# Antibody Fv mutations against an HTH domain-containing protein

The target was an HTH domain-containing protein from Candidatus Aenigmatarchaeota archaeon.

Target sequence: MKNNFRERILELLKSRPDGLTILDISIQLRANRNTITKYIYELSGAGVINQRRIGVAKLCSLSKYARRDK

Starting Fv, numbered sequentially along each chain: VH: EVKLQESGPSLVKPSQTLSLTCSVTGDSFSAKAWSWIRQFPGNRLEYMGFVITKTFIQYNPSLKSRISITRDTSKNQYYLDLNSVTTEDTAVYYCANFQLQYWGQGTTVTVSS VL: DIELTQSPATLSVTPGNSVSISCRASQSLLDDDGKIRLFWYQQKSHESPRLLIKYASTLVSGIPSRFSGSGSGTDFTLSINSVETEDLAVYFCQQGLEAPATFGGGTKLEIK

Computed backbone of the complex, before any changes:
């Protein structure tokens, strides 16, 4: 298989509960922005990732439901 | 069209491990997250947990010591193992997607000696 | 865990009349993305649950328009306008804000 971007995105966002933009994620994973956007939309559609606007930035974070065991 | 189907034994003895399989067709299995839910006699529903990746899994804390959820992307299947069952684990077990929009038809598991 | 309290437990109605089912959450179900993580399901005898309403008020595609949802914060209502005999079922609310997901105790709708 190619890169495991779904797992890498989830692990990155798990370490960043405050969230990251798609650009931030693409930079940290050294990946094409369009590729990261594709996976973000898939995971958002699955309900695992939330996207929210703070000022001019659109931040991606794990949904509260996905962030941790209690 | 997404279809989910539970399979496994309908009768399990106390103290044994309940093991179920969910087979998923008509969707991108690897791109999605998958859930297990059970329904007790008397209609009460209990969410059991979900799996996203091999390492991204979450369990209901009430089951944490007994439950294991795993997946096999090559077979488009994911699994439930519930250890040390008692008669209180008698229920209809459902598989479903993460958003609980698509449900299997359910499989009845009776725990009895 | 977030508790969901449904009322009434049982409801009897004559076809053509309207009903409302209440769901009260132990805390707000508003998520950081502005969505309300409250869902309504219908379960007919010997069937799996069927999603009716997502995000408190959004009707799922293919569900008859006589079903509607309302509410915010902690108080939510499922309404069935002009009940039909096929609506005989148990109805559940479900929260998806915090793990574990939890369900209300159910409301059995009986048709007179």
């Amino acid at each position: 298989m190619k890169n495991n971007f779904r797992e890498r995105i989830l692990e990155l966002l798990k370490s960043r509960p405050d969230g990251l933009t798609i650009l931030d994620i693409s930079i940290q994973l050294r990946a094409n922005r369009n590729t990261i956007t594709k996976y973000i939309y898939e995971l958002s559609g699955a309900g695992v990732i939330n996207q929210r606007r703070i000022g001019v930035a659109k931040l991606c974070s794990l949904s509260k439901y996905a962030r941790r065991d209690k | 069209e997404v279809k989910l189907q539970e399979s496994g034994p309908s009768l399990v003895k106390p103290s044994q491990t309940l093991s179920l399989t969910c087979s998923v067709t008509g969707d991108s299995f690897s791109a999605k997250a998958w859930s297990w839910i059970r329904q007790f006699p008397g209609n009460r529903l209990e969410y059991m947990g979900f799996v996203i990746t091999k390492t991204f899994i979450q369990y209901n804390p009430s089951l944490k010591s007994r439950i294991s959820i795993t997946r096999d992307t090559s077979k488009n299947q994911y699994y439930l193992d519930l250890n040390s069952v008692t008669t209180e684990d008698t229920a209809v077990y459902y598989c479903a997607n993460f958003q609980l929009q698509y449900w299997g038809q359910g499989t009845t598991v009776t725990v009895s000696s | 865990d977030i508790e969901l309290t449904q009322s009434p437990a049982t409801l009897s109605v004559t076809p053509g009349n309207s009903v409302s089912i209440s769901c009260r959450a132990s805390q707000s179900l508003l998520d950081d993305d502005g969505k309300i993580r409250l869902f309504w399901y219908q379960q007919k005898s010997h069937e799996s649950p069927r999603l009716l309403i997502k995000y408190a008020s959004t009707l799922v595609s293919g569900i008859p328009s006589r079903f509607s949802g309302s509410g915010s914060g902690t108080d939510f209502t499922l309404s069935i306008n002009s009940v039909e005999t096929e609506d005989l079922a148990v109805y559940f609310c479900q929260q998806g804000l915090e793990a574990p997901a939890t369900f209300g105790g159910g409301t059995k709708l009986e048709i007179k």

All complexes were modelled, and the binding outcomes drawn from them were predictions rather than measurements.

## 1. Heavy Q58M/heavy F98W/light L97F

Heavy Q58 (CDR-H2) hydrogen-bonded to the target's R68 backbone and touched its D69. Heavy F98 (CDR-H3) lay against target G47, V48 and Y65, and light L97 (CDR-L3) against target K64.

Against the target, these mutations made for a worse predicted binder, and the starting design remained the template. The variant could not be placed reliably, so neither a contact nor a single mutation could be blamed.

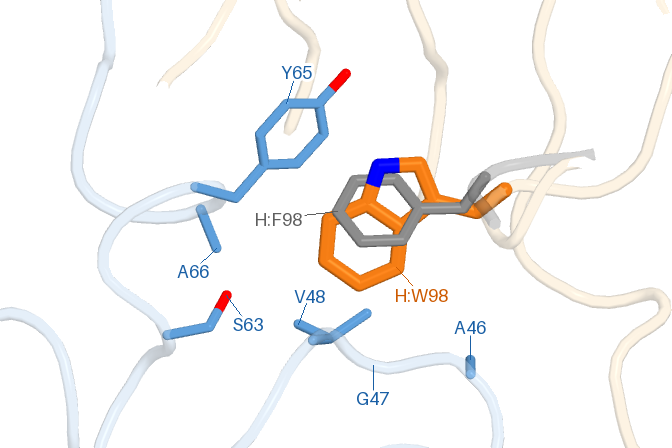
Heavy F98W beside target G47, V48 and Y65, with the old side chain gray, the new one orange and target residues blue. Dashes in these pictures mark polar contacts in a single prediction; some don't hold up in repeat predictions, and the text doesn't count them.

## 2. Light A99F

Light A99, in CDR-L3, offered only a methyl side chain to target Y65.

In the models, A99F seemed to enhance affinity, and it entered the template. Phenylalanine kept the Y65 contact, probably covering more of the tyrosine ring. Elsewhere, heavy Q99 traded its hydrogen bond to the target's A46 backbone for contact with target G47, and light D32 lost its salt bridge to target K64.

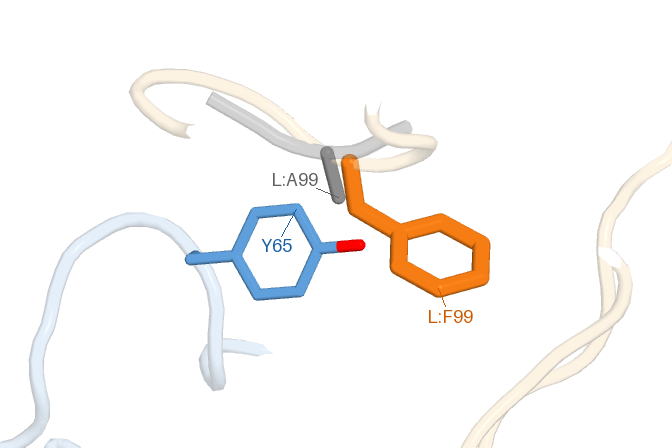
Light A99F beside target Y65.

## 3. Light P100V

The next CDR-L3 residue, light P100, only grazed target Y65.

Relative to the template, P100V greatly weakened the predicted association and was dropped. No dependable binding geometry emerged. Because proline restricts the backbone, it may have held its neighbours in position against target Y65.

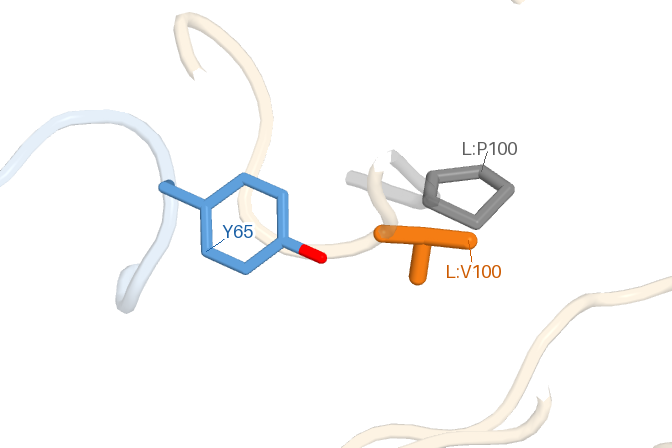
Light P100V near target Y65, with the variant laid onto the template's pose.

## 4. Heavy I52F

Heavy I52, in CDR-H2, rested on the hydrophobic target residues L10 and V48.

With I52F, the binder's modelled hold loosened, so isoleucine stayed. The ring kept those contacts and reached target L43, but heavy S30 lost its backbone hydrogen bond to target R6, and the contacts of heavy Q99 rearranged. The added bulk may have displaced neighbouring loops.

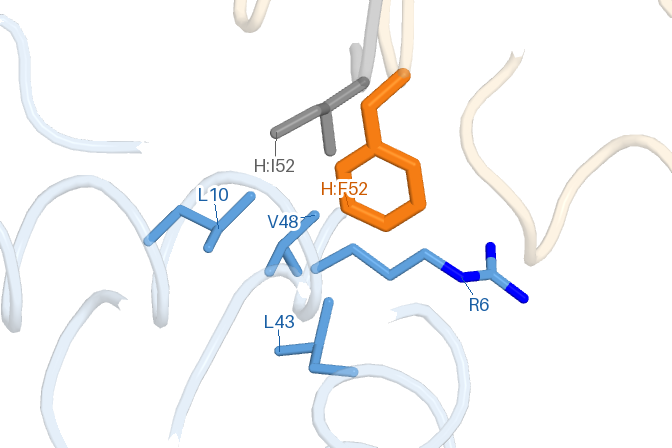
Heavy I52F among target R6, L10, L43 and V48.

## 5. Light A101P

Light A101, in CDR-L3, touched target Y65 and hydrogen-bonded to it through its own backbone.

A101P appeared to impair predicted binding and was not kept. Proline still touched target Y65, but the hydrogen bond vanished, as did the contact between framework residue heavy Y47 and that tyrosine. Proline has no backbone NH to donate, which likely explained the loss.

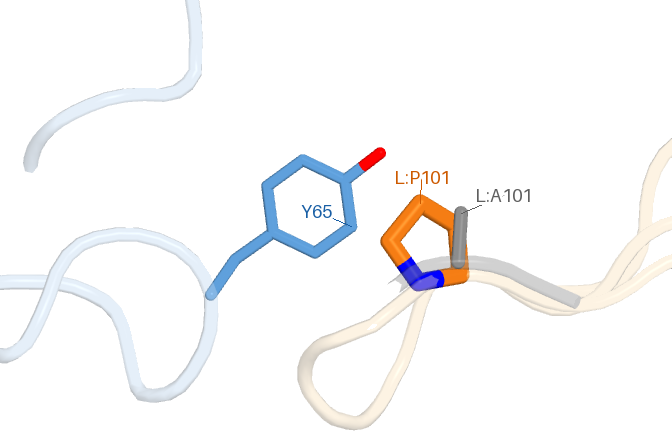
Light A101P beside target Y65.

## 6. Heavy I52Y/T55N/F56K

Within CDR-H2, heavy I52 touched target L10 and V48, the backbone of heavy T55 hydrogen-bonded to target R68, and heavy F56 covered target L10, L62 and A66.

In this variant, the computed interaction was severely weakened, and the template stood. The complex was too uncertain to interpret. Bringing a charge and a hydroxyl to a hydrophobic patch may have been costly, but the mutations were not separated.

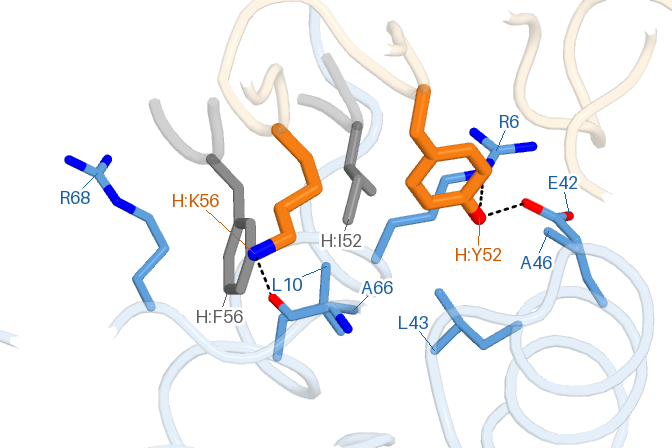
Heavy I52Y/F56K near target L10, L43 and A66.

## 7. Heavy K32G

Heavy K32, in CDR-H1, made only marginal contact with target A46.

Against the target, K32G made for a better predicted binder and joined light A99F in the template. The backbones of heavy G32 and A31 now hydrogen-bonded to target R6. Removing a long, positive side chain plausibly let the arginine approach, and glycine's flexibility may have helped the loop receive it.

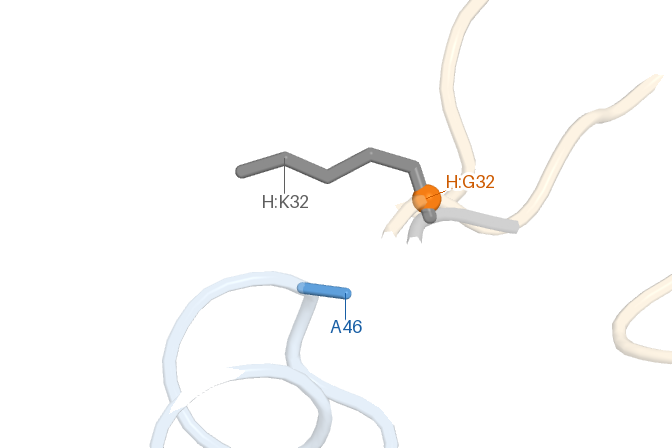
Heavy K32G beside target A46.

## 8. Heavy F56M

The ring of heavy F56, in CDR-H2, sat against target L10, L62 and A66.

F56M seemed to diminish predicted affinity and was set aside. Methionine touched target L10, K14 and L62 but not A66. Heavy T55 and Q58 gained hydrogen bonds, while packing was lost elsewhere, including that of heavy I52 against target L10. A flexible chain probably supported this patch less well than a rigid ring.

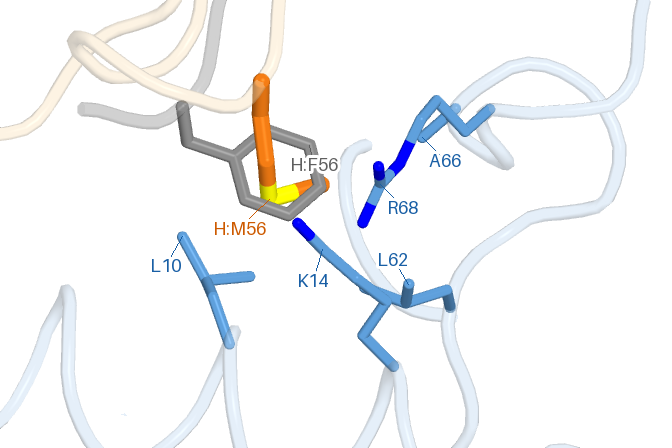
Heavy F56M among target L10, K14, L62 and A66.

## 9. Heavy A31W

Heavy A31, in CDR-H1, touched target E42, and its backbone hydrogen-bonded to target R6.

Relative to the template, A31W weakened the modelled association, so alanine remained. Tryptophan preserved those interactions and the light chain gained contacts with target N50 and Y65, while heavy I52 left target L10. The contacts did not clearly explain the decline.

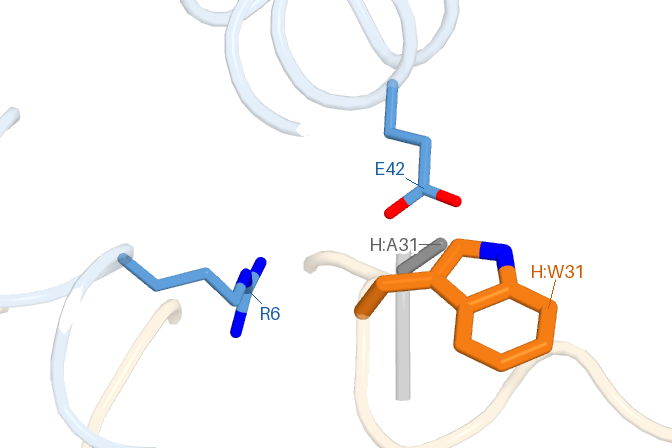
Heavy A31W beside target R6 and E42.

## 10. Heavy F98H

Heavy F98, in CDR-H3, spanned target G47, V48, Y65 and A66.

With F98H, the predicted hold loosened sharply, and the template was retained. The model gave no trustworthy placement. Histidine is smaller and more polar than phenylalanine, and likely matched this largely nonpolar surface poorly.

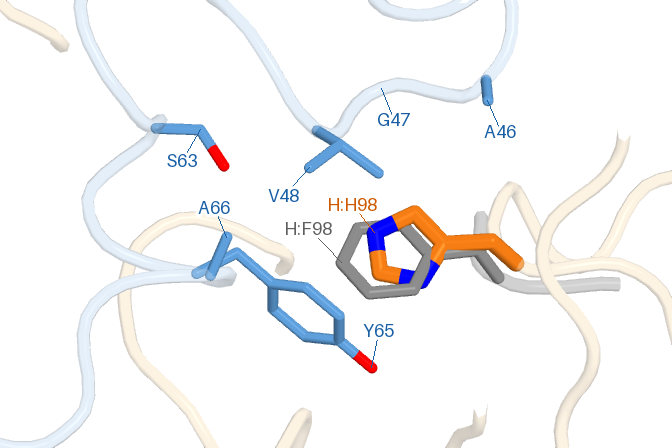
Heavy F98H among target G47, V48, Y65 and A66.

## 11. Heavy Q99V/light D31E/light E98I

Heavy Q99 (CDR-H3) lay against target A46 and G47. Light D31 (CDR-L1) scarcely reached target N50 and K64, while light E98 (CDR-L3) touched that lysine and formed a salt bridge with it.

Together, the mutations appeared to improve predicted binding, and all entered the template. Light E31 hydrogen-bonded to target N50 and the target's K64 backbone, light I98 touched K64 without the salt bridge, and heavy V99 only brushed its former partners. Light L97 gained a backbone-to-backbone hydrogen bond with target Y65, while heavy I52 lost target L10.

Glutamate's extra reach may have helped, as may isoleucine's fit against the lysine's hydrocarbon stem, but no mutation could be credited alone.

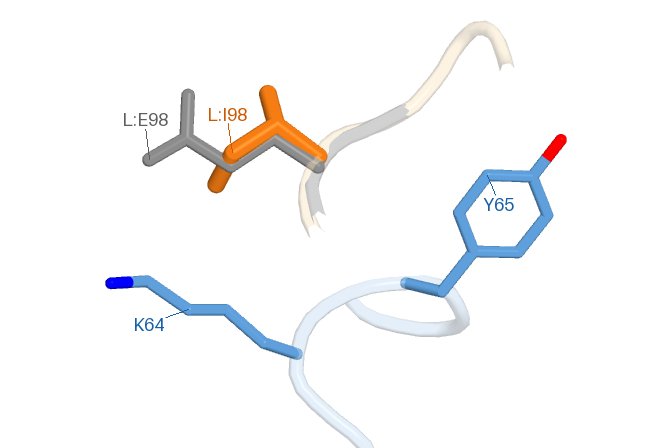
Light E98I beside target K64 and Y65.

## 12. Heavy K54E

Heavy K54, in CDR-H2, was only just in contact with target E7.

In the K54E variant, the computed interaction was essentially preserved, and the template kept lysine. The glutamate brought a like charge near target E7, while heavy T55 gained contact with that residue. Solvent may have screened the repulsion, or the new contact may have offset it.

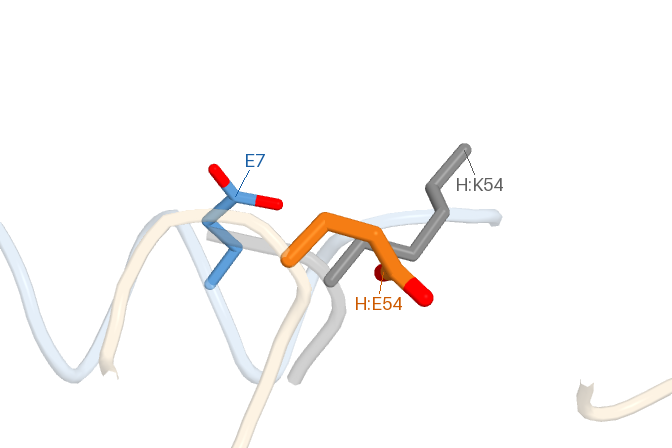
Heavy K54E beside target E7.

## 13. Heavy F98H

In the updated template, heavy F98 still covered target G47, V48, Y65 and A66.

Against the target, F98H again made for a far worse predicted binder and was discarded. This time the contacts could be read: histidine kept target G47 and Y65 but lost V48 and A66, and heavy T53 lost its hydrogen bond to target E7. Gains elsewhere, including a salt bridge from light D32 to target K64, apparently could not make up for these losses.

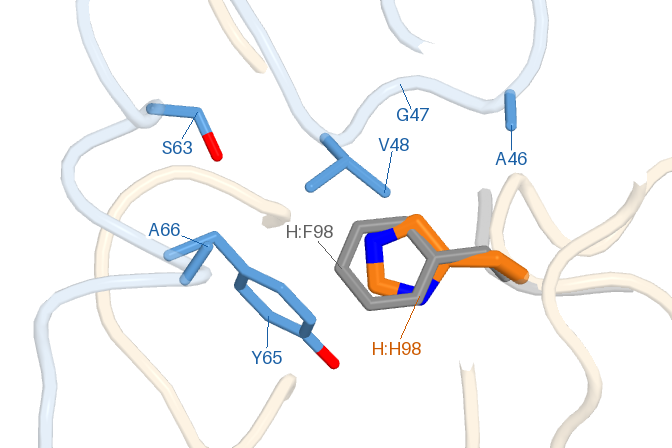
Heavy F98H with target A46, G47, V48, S63, Y65 and A66.

## 14. Heavy T53A/heavy F98H/light D32N

Heavy T53 (CDR-H2) touched and hydrogen-bonded to target E7, and heavy F98 occupied its patch around target V48 and Y65. Light D32 (CDR-L1) skimmed target N50, R52 and R67.

The combination seemed to diminish predicted affinity greatly and was not carried forward. No reliable complex was obtained. Heavy F98H alone had caused a large decline and could have sufficed here, leaving the other mutations' effects unresolved.

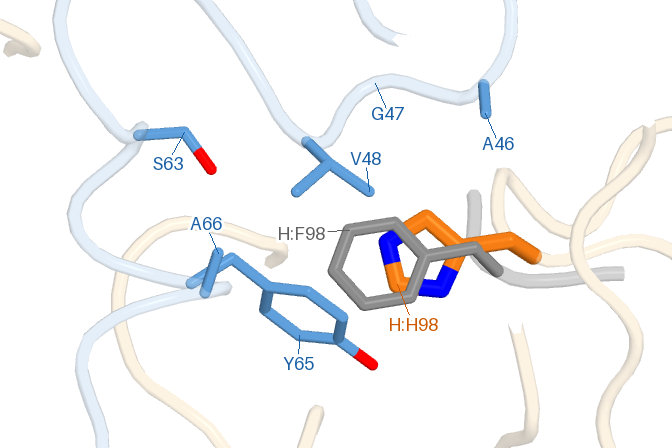
Heavy F98H near target G47, V48, Y65 and A66.

## 15. Heavy T53A

Heavy T53, the CDR-H2 residue that lay against target E7 and hydrogen-bonded to it, was now mutated alone.

Relative to the template, T53A greatly weakened the computed association, so threonine stayed. Alanine still touched target E7 but lost the bond. A new hydrogen bond from the heavy K54 backbone to the same glutamate did not compensate, suggesting that the threonine hydroxyl was particularly well placed.

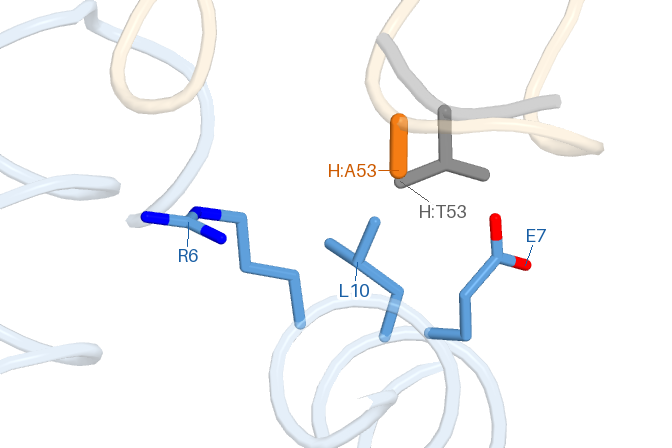
Heavy T53A beside target R6, E7 and L10.

## 16. Heavy I52A

In this template, heavy I52 of CDR-H2 rested against target V48.

With I52A, the modelled hold loosened, and isoleucine was retained. Alanine made a backbone hydrogen bond to target R6 but lost V48. Heavy T53 also lost its bond to target E7, and heavy F98 its contact with target A66. Since phenylalanine had also fared worse, this position probably needed an intermediate size.

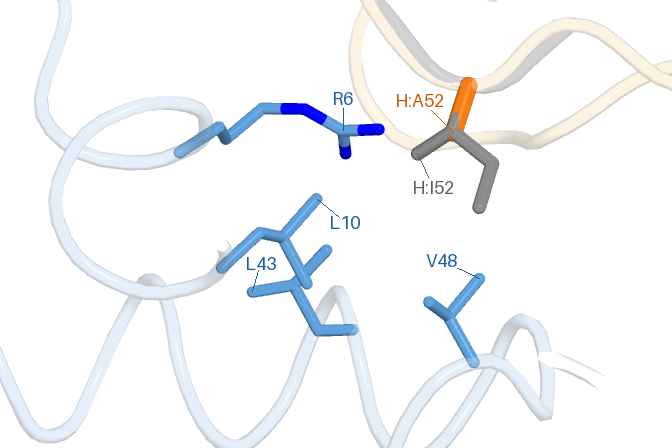
Heavy I52A among target R6, L10, L43 and V48.

## The final design and what the target favored

Variant 11 was the best overall, carrying heavy K32G/Q99V and light D31E/E98I/A99F. It was predicted to bind far better than the starting design, with moderate confidence in the modelled interface.

Final sequence: VH: EVKLQESGPSLVKPSQTLSLTCSVTGDSFSAGAWSWIRQFPGNRLEYMGFVITKTFIQYNPSLKSRISITRDTSKNQYYLDLNSVTTEDTAVYYCANFVLQYWGQGTTVTVSS VL: DIELTQSPATLSVTPGNSVSISCRASQSLLEDDGKIRLFWYQQKSHESPRLLIKYASTLVSGIPSRFSGSGSGTDFTLSINSVETEDLAVYFCQQGLIFPATFGGGTKLEIK

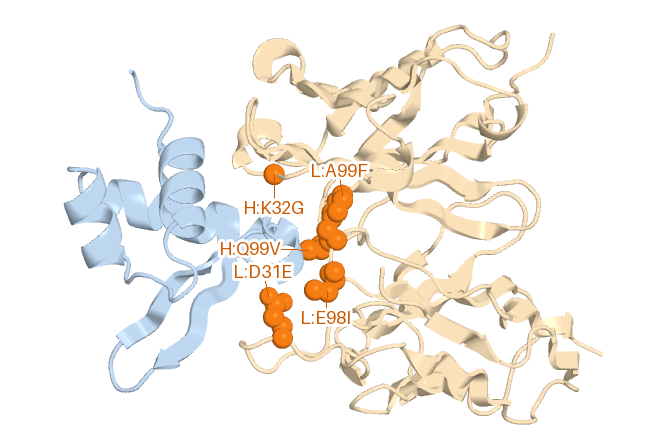
The final complex, with the target pale blue, the binder pale orange and side chains that differ from the start as orange spheres.

The predictions favored a hydrophobic centre: phenylalanine at heavy 98 over target G47, V48, Y65 and A66, a medium aliphatic side chain at heavy 52 against target V48, and an aromatic ring at heavy 56 against target L10 and L62. Target Y65 was best surrounded by rings, including heavy Y47, heavy F50 and light F99, with backbone hydrogen bonds from light L97 and A101.

Around that centre, they favored a hydroxyl at heavy 53 for target E7, small residues at heavy 31 and 32 near target R6, and proline at light 100. Light E31 and I98, by target N50 and K64, were favored as a set with heavy V99, while heavy 54 tolerated either charge.

The changes most worth avoiding, by these predictions, were histidine at heavy 98, alanine at heavy 53 and valine at light 100. Resizing heavy 52, methionine at heavy 56, tryptophan at heavy 31 and proline at light 101 also lowered expected affinity, often despite new contacts elsewhere.